# Engineering an antibody Fv against an OmpA/MotB family protein

The target is an OmpA/MotB family protein from Alcaligenaceae, possibly a single domain of it.

Target (residues carry no prefix): MSFRISNEILFPSGQADLALTGSDVLDRLANVLARNPYPLSIEGHTDIIPIQNDRFASNWELATARATSVVRYLSRHGIASDRMRAVGYAHTRPLTTNDTPQGRSTNRRVELIMDIPPAR

Starting Fv (heavy chain H: and light chain L:, each numbered sequentially): VH: QVQLQQPGAELVKPGASVKLSCKASGYTSPNKLIHWVKQRPGHGLEWIGEIFTGRGRTNYNEKIQKKATLTADKSSSTAFMQLSSLTSEDSAVYYCARLNPQLVLDVWGAGTTVTVSS VL: DILLTQSPAILSVSPGERVSFSCRASQSVDDYLHWYQQRTNGSPRLLIKYASESVSGIPSRFSGSGSGTDFTLSINSVESEDIANYYCQQDNSYPYTFGSGTKLEIK

Predicted starting complex, target first:
């Protein structure tokens, strides 16, 4: 099972610090995630446009830092730390074209992937 | 804007209990992490504990004698700390503070001054 | 518990001077160290987060540095409004702990 959250909801532009709107979404998600013990992969994605600022050397650092921010937030809000991993993919896993603003917006996301075992 | 409102003062007798309130406003979600901090005159700041108001989940400073009980009323956006079996060592200013999305205590209440006297 | 030791207990400086506050942790807190200002009769006010990161609404004369066990808060040109107590705080490990504080006085 997976959840996709737009980076524009979670973070200010070019930053890995959670915005208030992002924290509200993660508060609701934490209530759902707390109901089970399943492993979680928190995966950061960017569009193709390279980040250029003093904090992040590349979209890899930005994507991974964003995933880490989500993990730390969920951990402080009751999700067991040993369930989670933070992963950065940068621009390498697009959902759609990077050639349009809408395509790039769709690609700028964090994915939360819950590993639910098959029914028996 | 997030704000935390606390009553200014409480005068109580030794052995009694007091329930301190911390009312939050300016939030878009009722699920908040509220922390409580004690400051005695001439002493520094001491962390008491935290409560996640959405589920009532608490975490306490184990080194402090279990003096405090944290609760929350989600419908009124209010966190509470009950202090029991009060002694003069409980005379202090008690702050509430919220944990922001960056996981830092950035908004603090004005504090409630508790005076325990006979 | 992680003990945070602040020195000196009192700093007395003239307006416009640079001042530095020291905070030393009993074990590594990585960069999970934050600085607060508390004026007389006031609440703690967050100045610097994560050792060196700026906080919105805080004057740029405040800066922080350090990691691990040794941390410094600096004011590059002290103003009269900066008269306060200054505390460091760590959240690397529970329980959260605060430093002993440094009082800033203006001559």

All structures and binding outcomes here are computed predictions, not measurements.

Mutant 1. H:p.Ser29Lys + H:p.Leu99Tyr + L:p.Tyr96Glu is predicted to bind more weakly than its parent, the starting design. In the parent, H:Ser29 rests against Asp24, H:Leu99 grazes Arg76, and L:Tyr96 hydrogen-bonds to Arg76. The new charges look complementary, yet the mutant has no reliable pose, and no single change can be blamed.

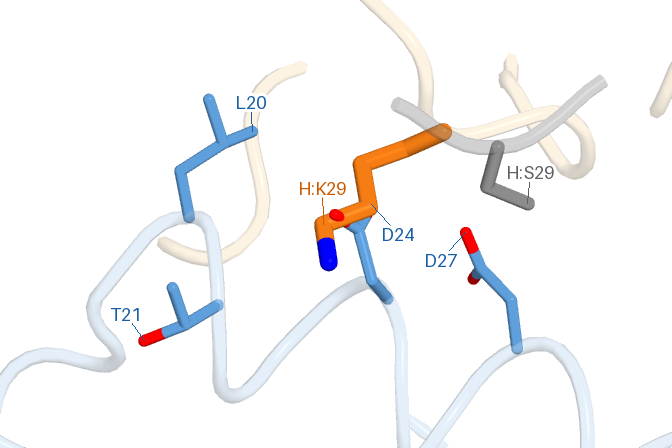
H:p.Ser29Lys overlaid on the parent's pose near Leu20, Thr21, Asp24 and Asp27, with the old side chain gray, the new one orange and target residues blue. Only one of the repeated predictions is pictured each time, with dashes for its possible hydrogen bonds; only those that persist from model to model count as bonds in the text.

Mutant 2. As a result of H:p.Ser29Thr + L:p.Tyr96Arg, predicted affinity decreases. The model cannot place this mutant with confidence. Threonine adds only a methyl group near Asp24, while arginine puts a positive charge where tyrosine bonded to Arg76. Repulsion is possible, but mutant 1 fares poorly with the opposite charge, so losing the tyrosine may matter more.

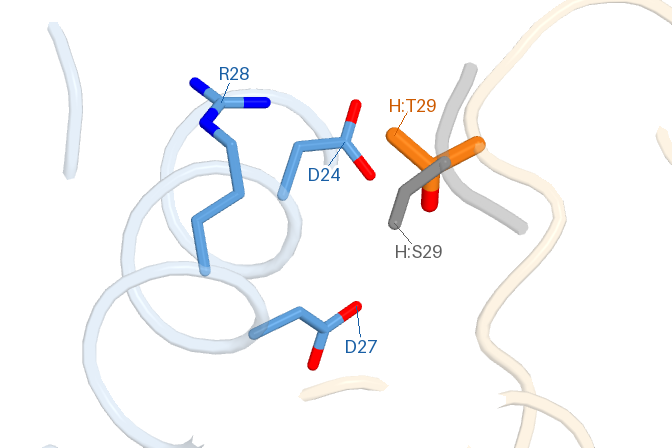
H:p.Ser29Thr overlaid on the parent's pose near Asp24, Asp27 and Arg28.

Mutant 3. For this binder, H:p.Leu33Tyr greatly hinders predicted binding. H:Leu33, in CDR-H1, lies against Arg76 and His77 at the end of a target helix. No dependable pose emerges with tyrosine, whose larger, rigid ring may not fit there.

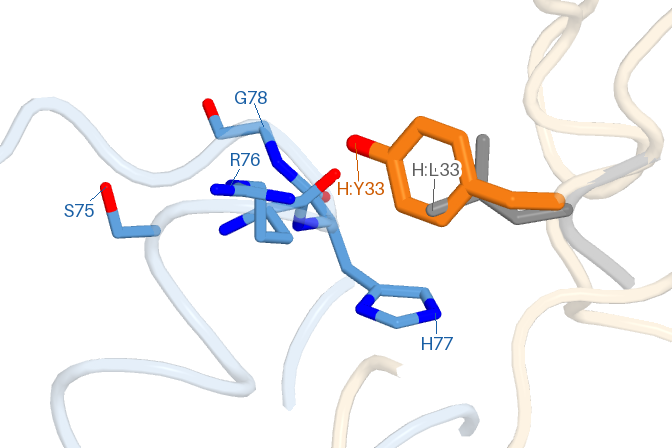
H:p.Leu33Tyr overlaid on the parent's pose near Ser75, Arg76, His77 and Gly78.

Mutant 4. With H:p.Gly54Ser + H:p.Arg55Gly + H:p.Pro101His, the modelled bond with the target is stronger than in the parent. H:Ser54, like the glycine before it, makes no lasting contact, and H:Gly55 gives up the arginine's hydrogen bonds to Asn31 and the His77 backbone. In CDR-H3, H:His101 keeps the proline's contacts with Ala19 and Leu20, but not with Leu18 or Ser23. H:Ser29 also leaves Asp24, and H:Gln102 leaves Asp17 and Leu18. These losses do not explain the gain. This mutant becomes the parent.

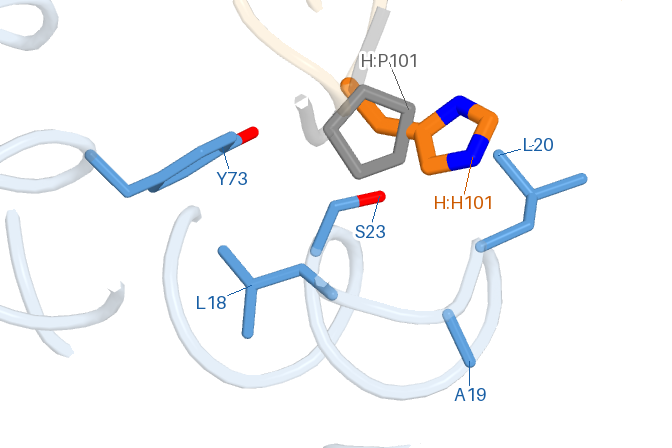
H:p.Pro101His near Leu18, Ala19, Leu20, Ser23 and Tyr73.

Mutant 5. With the parent as the baseline, H:p.Phe52Tyr + H:p.Arg57Tyr + L:p.Tyr96Arg sharply lowers predicted affinity. In the parent's CDR-H2, H:Phe52 meets His77, while H:Arg57 touches Gly78 and hydrogen-bonds to the Arg76 backbone. The mutant's placement is uncertain, but it alters both of these residues and again replaces L:Tyr96, so it may disturb the hold on this helix end in several places.

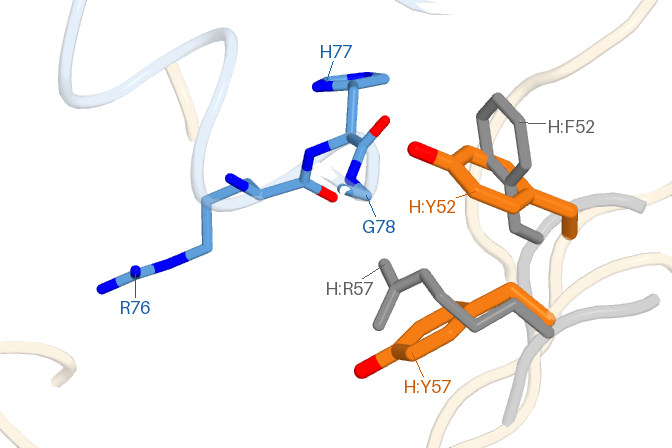
H:p.Arg57Tyr + H:p.Phe52Tyr overlaid on the parent's pose near Arg76, His77 and Gly78.

Mutant 6. When L:p.Asp91Ile is modelled, the complex is strongly destabilized. L:Asp91, in CDR-L3, hydrogen-bonds to Arg76 through its backbone, which isoleucine could also do, so that contact alone does not explain the result. No trustworthy pose is found. A negative side chain may simply suit the neighborhood of Arg72 and Arg76 better than a branched hydrocarbon.

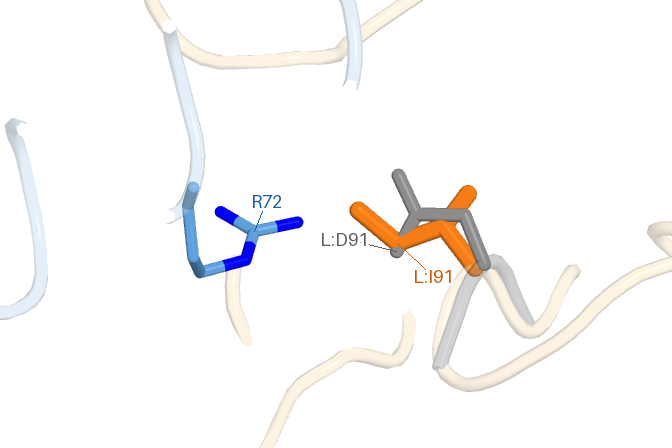
L:p.Asp91Ile overlaid on the parent's pose near Arg72.

Mutant 7. The H:p.Leu33Pro mutant is predicted to bind more tightly than the parent. Proline keeps leucine's contact with His77. The adjacent H:Lys32 gains a salt bridge to Asp27 and a hydrogen bond to Tyr73, and H:Phe52 reaches Gly78, although L:Asp91 loses its backbone bond to Arg76. Compact and conformationally restricted, proline may position CDR-H1 to present the lysine while avoiding the bulk of tyrosine. This mutant is the new parent.

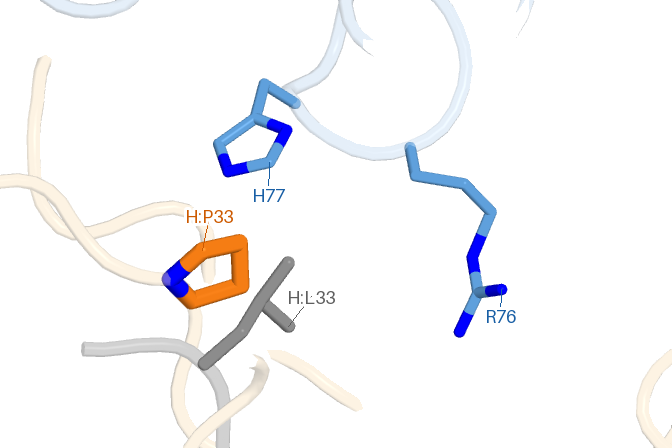
H:p.Leu33Pro near Arg76 and His77.

Mutant 8. As a result of H:p.Asn31His + H:p.Leu103Gln + L:p.Tyr32Val, predicted affinity falls steeply. H:Asn31 only brushes the target, but H:Leu103 nestles against Arg72, Tyr73 and Arg76, and L:Tyr32 both packs against and hydrogen-bonds to Arg72. The mutant has no well-defined pose. Glutamine probably suits the aromatic ring and arginine stems less well than leucine, and valine has neither tyrosine's reach nor its hydroxyl, though the effects cannot be separated.

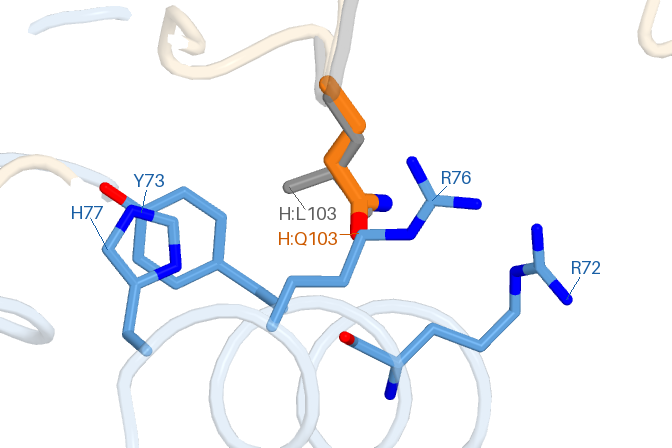
H:p.Leu103Gln near Arg72, Tyr73, Arg76 and His77.

Mutant 9. For this binder, L:p.Tyr50Phe + L:p.Val55Ile helps predicted binding. Both changes lie in CDR-L2: L:Phe50 skims Arg72 as the tyrosine did, and L:Ile55, like valine, has no persistent contact. The differences appear in the heavy chain. H:Lys32 trades Tyr73 for a hydrogen bond to Ser23 and a salt bridge to Asp24, while H:Arg57 leaves Gly78 and hydrogen-bonds to Asn31. The benefit may therefore come from a small shift in how the Fv sits. Both changes are carried into the parent.

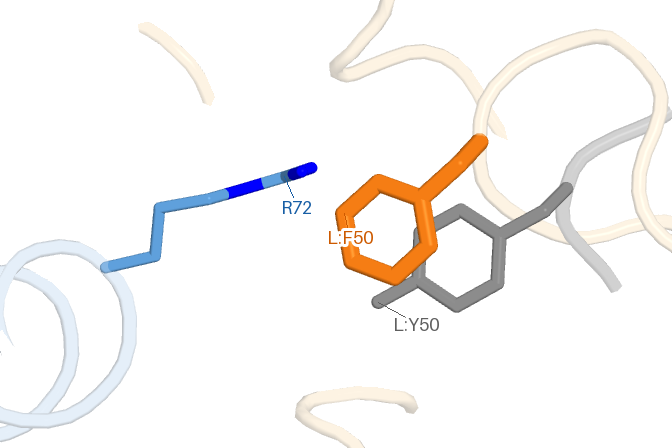
L:p.Tyr50Phe near Arg72.

Mutant 10. In the H:p.Pro30Ser + H:p.Gly55Pro mutant, the predicted bond with the target is much weaker than in the parent. Position H:30 makes no regular contact with either residue, and H:Pro55 loses glycine's light touch on Asn31. H:Arg57 lets go of Asn31, Ala34 and the His77 backbone, and L:Glu53 approaches the like-charged Asp17. Regained hydrogen bonds from H:Lys32 to Tyr73 and from the L:Asp91 backbone to Arg76 do not compensate. Moving prolines out of one loop and into another may reshape both.

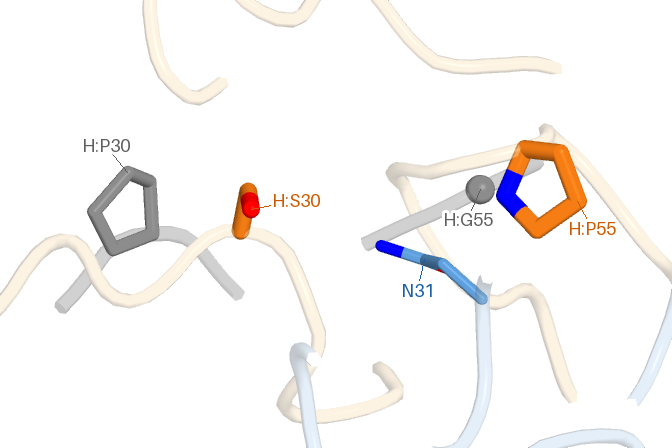
H:p.Pro30Ser + H:p.Gly55Pro near Asn31, with the parent overlaid on the mutant's pose.

Mutant 11. Relative to the parent, H:p.Pro30Ser + H:p.Phe52Leu + H:p.Arg57Leu lowers predicted affinity. H:Ser30 just reaches Asp24, and H:Leu52 keeps His77 but loses Gly78. H:Leu57 touches Gly78 instead of Ala34, and its side chain cannot replace arginine's hydrogen bonds to Asn31 and the His77 backbone. H:Lys32 exchanges Asp24 for Tyr73, the L:Tyr32 hydrogen bond to Arg72 breaks, L:Asp91 shifts toward Arg72, and L:Glu53 again nears Asp17. The weaker polar network plausibly accounts for the decline.

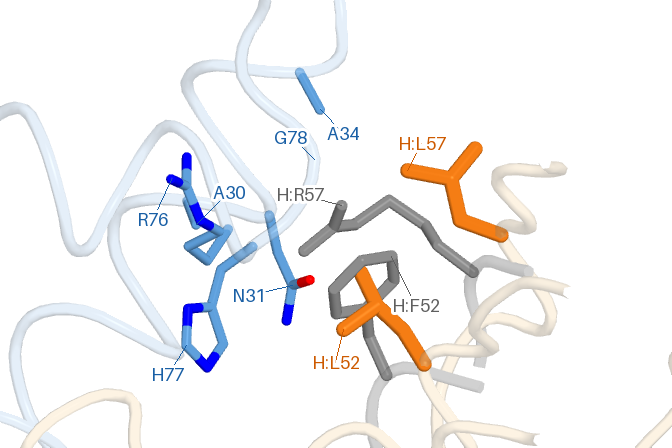
H:p.Arg57Leu + H:p.Phe52Leu near Ala30, Asn31, Ala34, Arg76, His77 and Gly78.

Mutant 12. When H:p.Pro30Ser + H:p.Gly55Pro + H:p.Arg57Leu is modelled, the complex is severely destabilized. No reliable pose remains to inspect. The mutant repeats the loop changes of mutant 10 and also removes the arginine that links CDR-H2 to Asn31, Ala34 and His77.

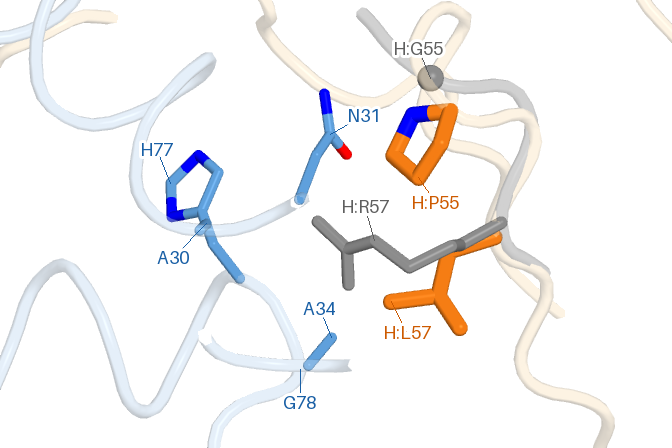
H:p.Arg57Leu + H:p.Gly55Pro overlaid on the parent's pose near Ala30, Asn31, Ala34, His77 and Gly78.

Mutant 13. The H:p.Pro30Ser + H:p.Arg57Leu mutant is predicted to bind far more weakly than the parent. Its pose is also unresolved, so H:Pro55 is not required for a large loss. Losing the arginine's hydrogen bonds is a likely cause, but H:Ser30 is present in mutants 10 to 13 and may contribute. Mutant 11 differs only by H:Leu52 and suffers less, which suggests that positions H:52 and H:57 act together.

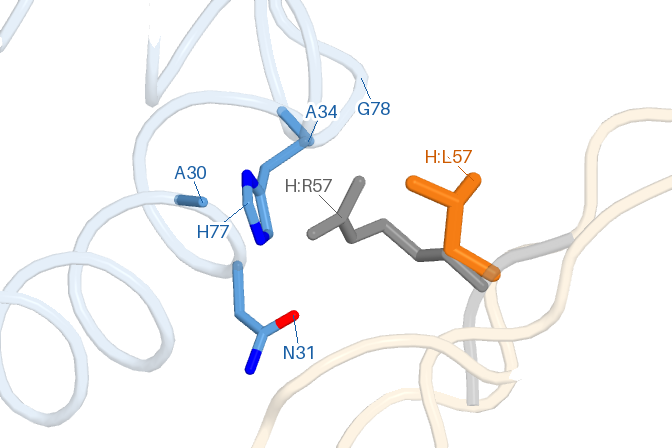
H:p.Arg57Leu overlaid on the parent's pose near Ala30, Asn31, Ala34, His77 and Gly78.

Mutant 14. As a result of H:p.Glu50Asp + L:p.Phe50Asp + L:p.Asp91Tyr, predicted affinity drops sharply. In the parent, H:Glu50 and L:Asp91 both form salt bridges with Arg76. H:Asp50, one methylene shorter, no longer reaches it, and L:Tyr91 offers only a backbone hydrogen bond, as does its neighbor L:Asn92. H:Leu99 loses its packing against Arg76, L:Asp50 does not engage Arg72, and L:Glu53 moves close to Asp17. Depriving Arg76 of both acidic partners is the likeliest explanation.

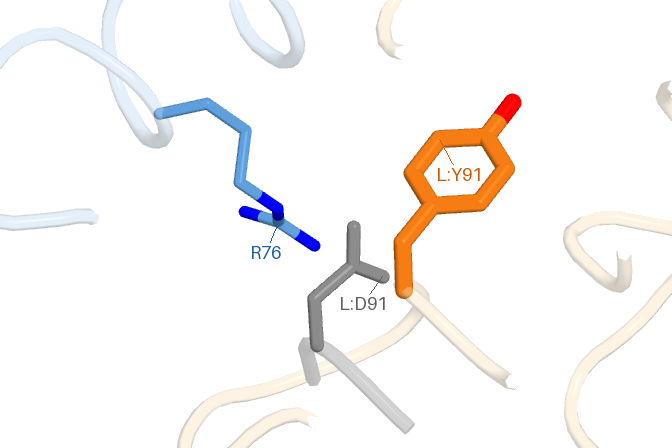
L:p.Asp91Tyr near Arg76.

Mutant 15. For this binder, H:p.Pro33Arg + L:p.Asp91Ile + L:p.Tyr96Gln greatly hinders predicted binding. The model finds no convincing pose. A long, positive side chain replaces the proline against His77, isoleucine cannot make aspartate's salt bridge to Arg76, and glutamine lacks the tyrosine ring that lay against that arginine. L:p.Asp91Ile is harmful alone in mutant 6, but the individual shares here are unknown.

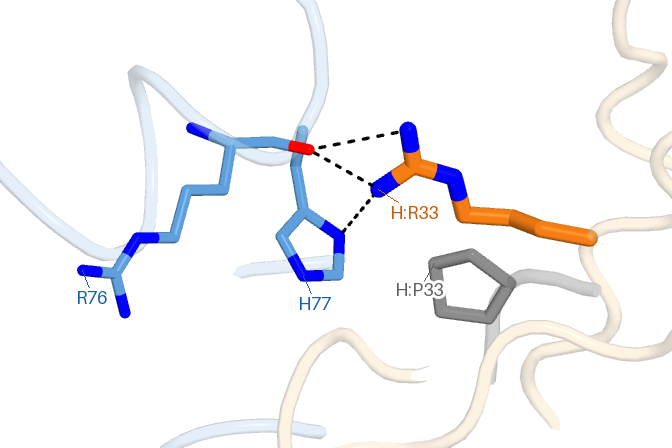
H:p.Pro33Arg near Arg76 and His77.

The best design is mutant 9, which carries H:p.Leu33Pro + H:p.Gly54Ser + H:p.Arg55Gly + H:p.Pro101His + L:p.Tyr50Phe + L:p.Val55Ile. It is predicted to bind far better than the starting Fv, with a confidently modelled interface.

Final sequence: VH: QVQLQQPGAELVKPGASVKLSCKASGYTSPNKPIHWVKQRPGHGLEWIGEIFTSGGRTNYNEKIQKKATLTADKSSSTAFMQLSSLTSEDSAVYYCARLNHQLVLDVWGAGTTVTVSS VL: DILLTQSPAILSVSPGERVSFSCRASQSVDDYLHWYQQRTNGSPRLLIKFASESISGIPSRFSGSGSGTDFTLSINSVESEDIANYYCQQDNSYPYTFGSGTKLEIK

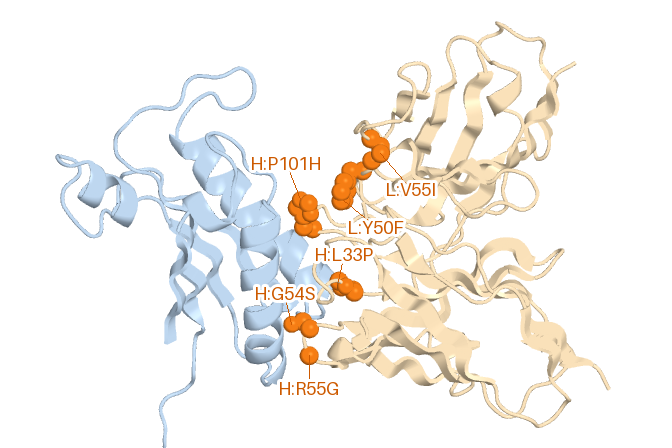
The whole final complex, with the target pale blue, the binder pale orange and the side chains that differ from the start as orange spheres.

The predictions favor a binder that surrounds Arg76. It needs acids that reach that arginine, H:Glu50 and L:Asp91, along with packing from H:Leu99 and a tyrosine at L:96 that both packs and hydrogen-bonds. On the same helix, nonpolar H:Leu103 covers Arg72, Tyr73 and Arg76, and L:Tyr32 holds Arg72. His77 is met by a compact proline at H:33 and by H:Phe52.

Along the other helix, the predictions favor polar partners: H:Lys32 for Ser23, Asp24 and Asp27, and H:Ser54 and H:Arg57 for Asn31, with the arginine also reaching Ala34 and the His77 backbone. H:His101 covers Ala19 and Leu20.

The clearest changes to avoid, each tested alone, are tyrosine at H:33 and isoleucine at L:91. Combined changes also argue against replacing L:Tyr96, H:Arg57, H:Leu103 or H:Pro30, shortening H:Glu50, putting proline at H:55, or drawing L:Glu53 toward Asp17.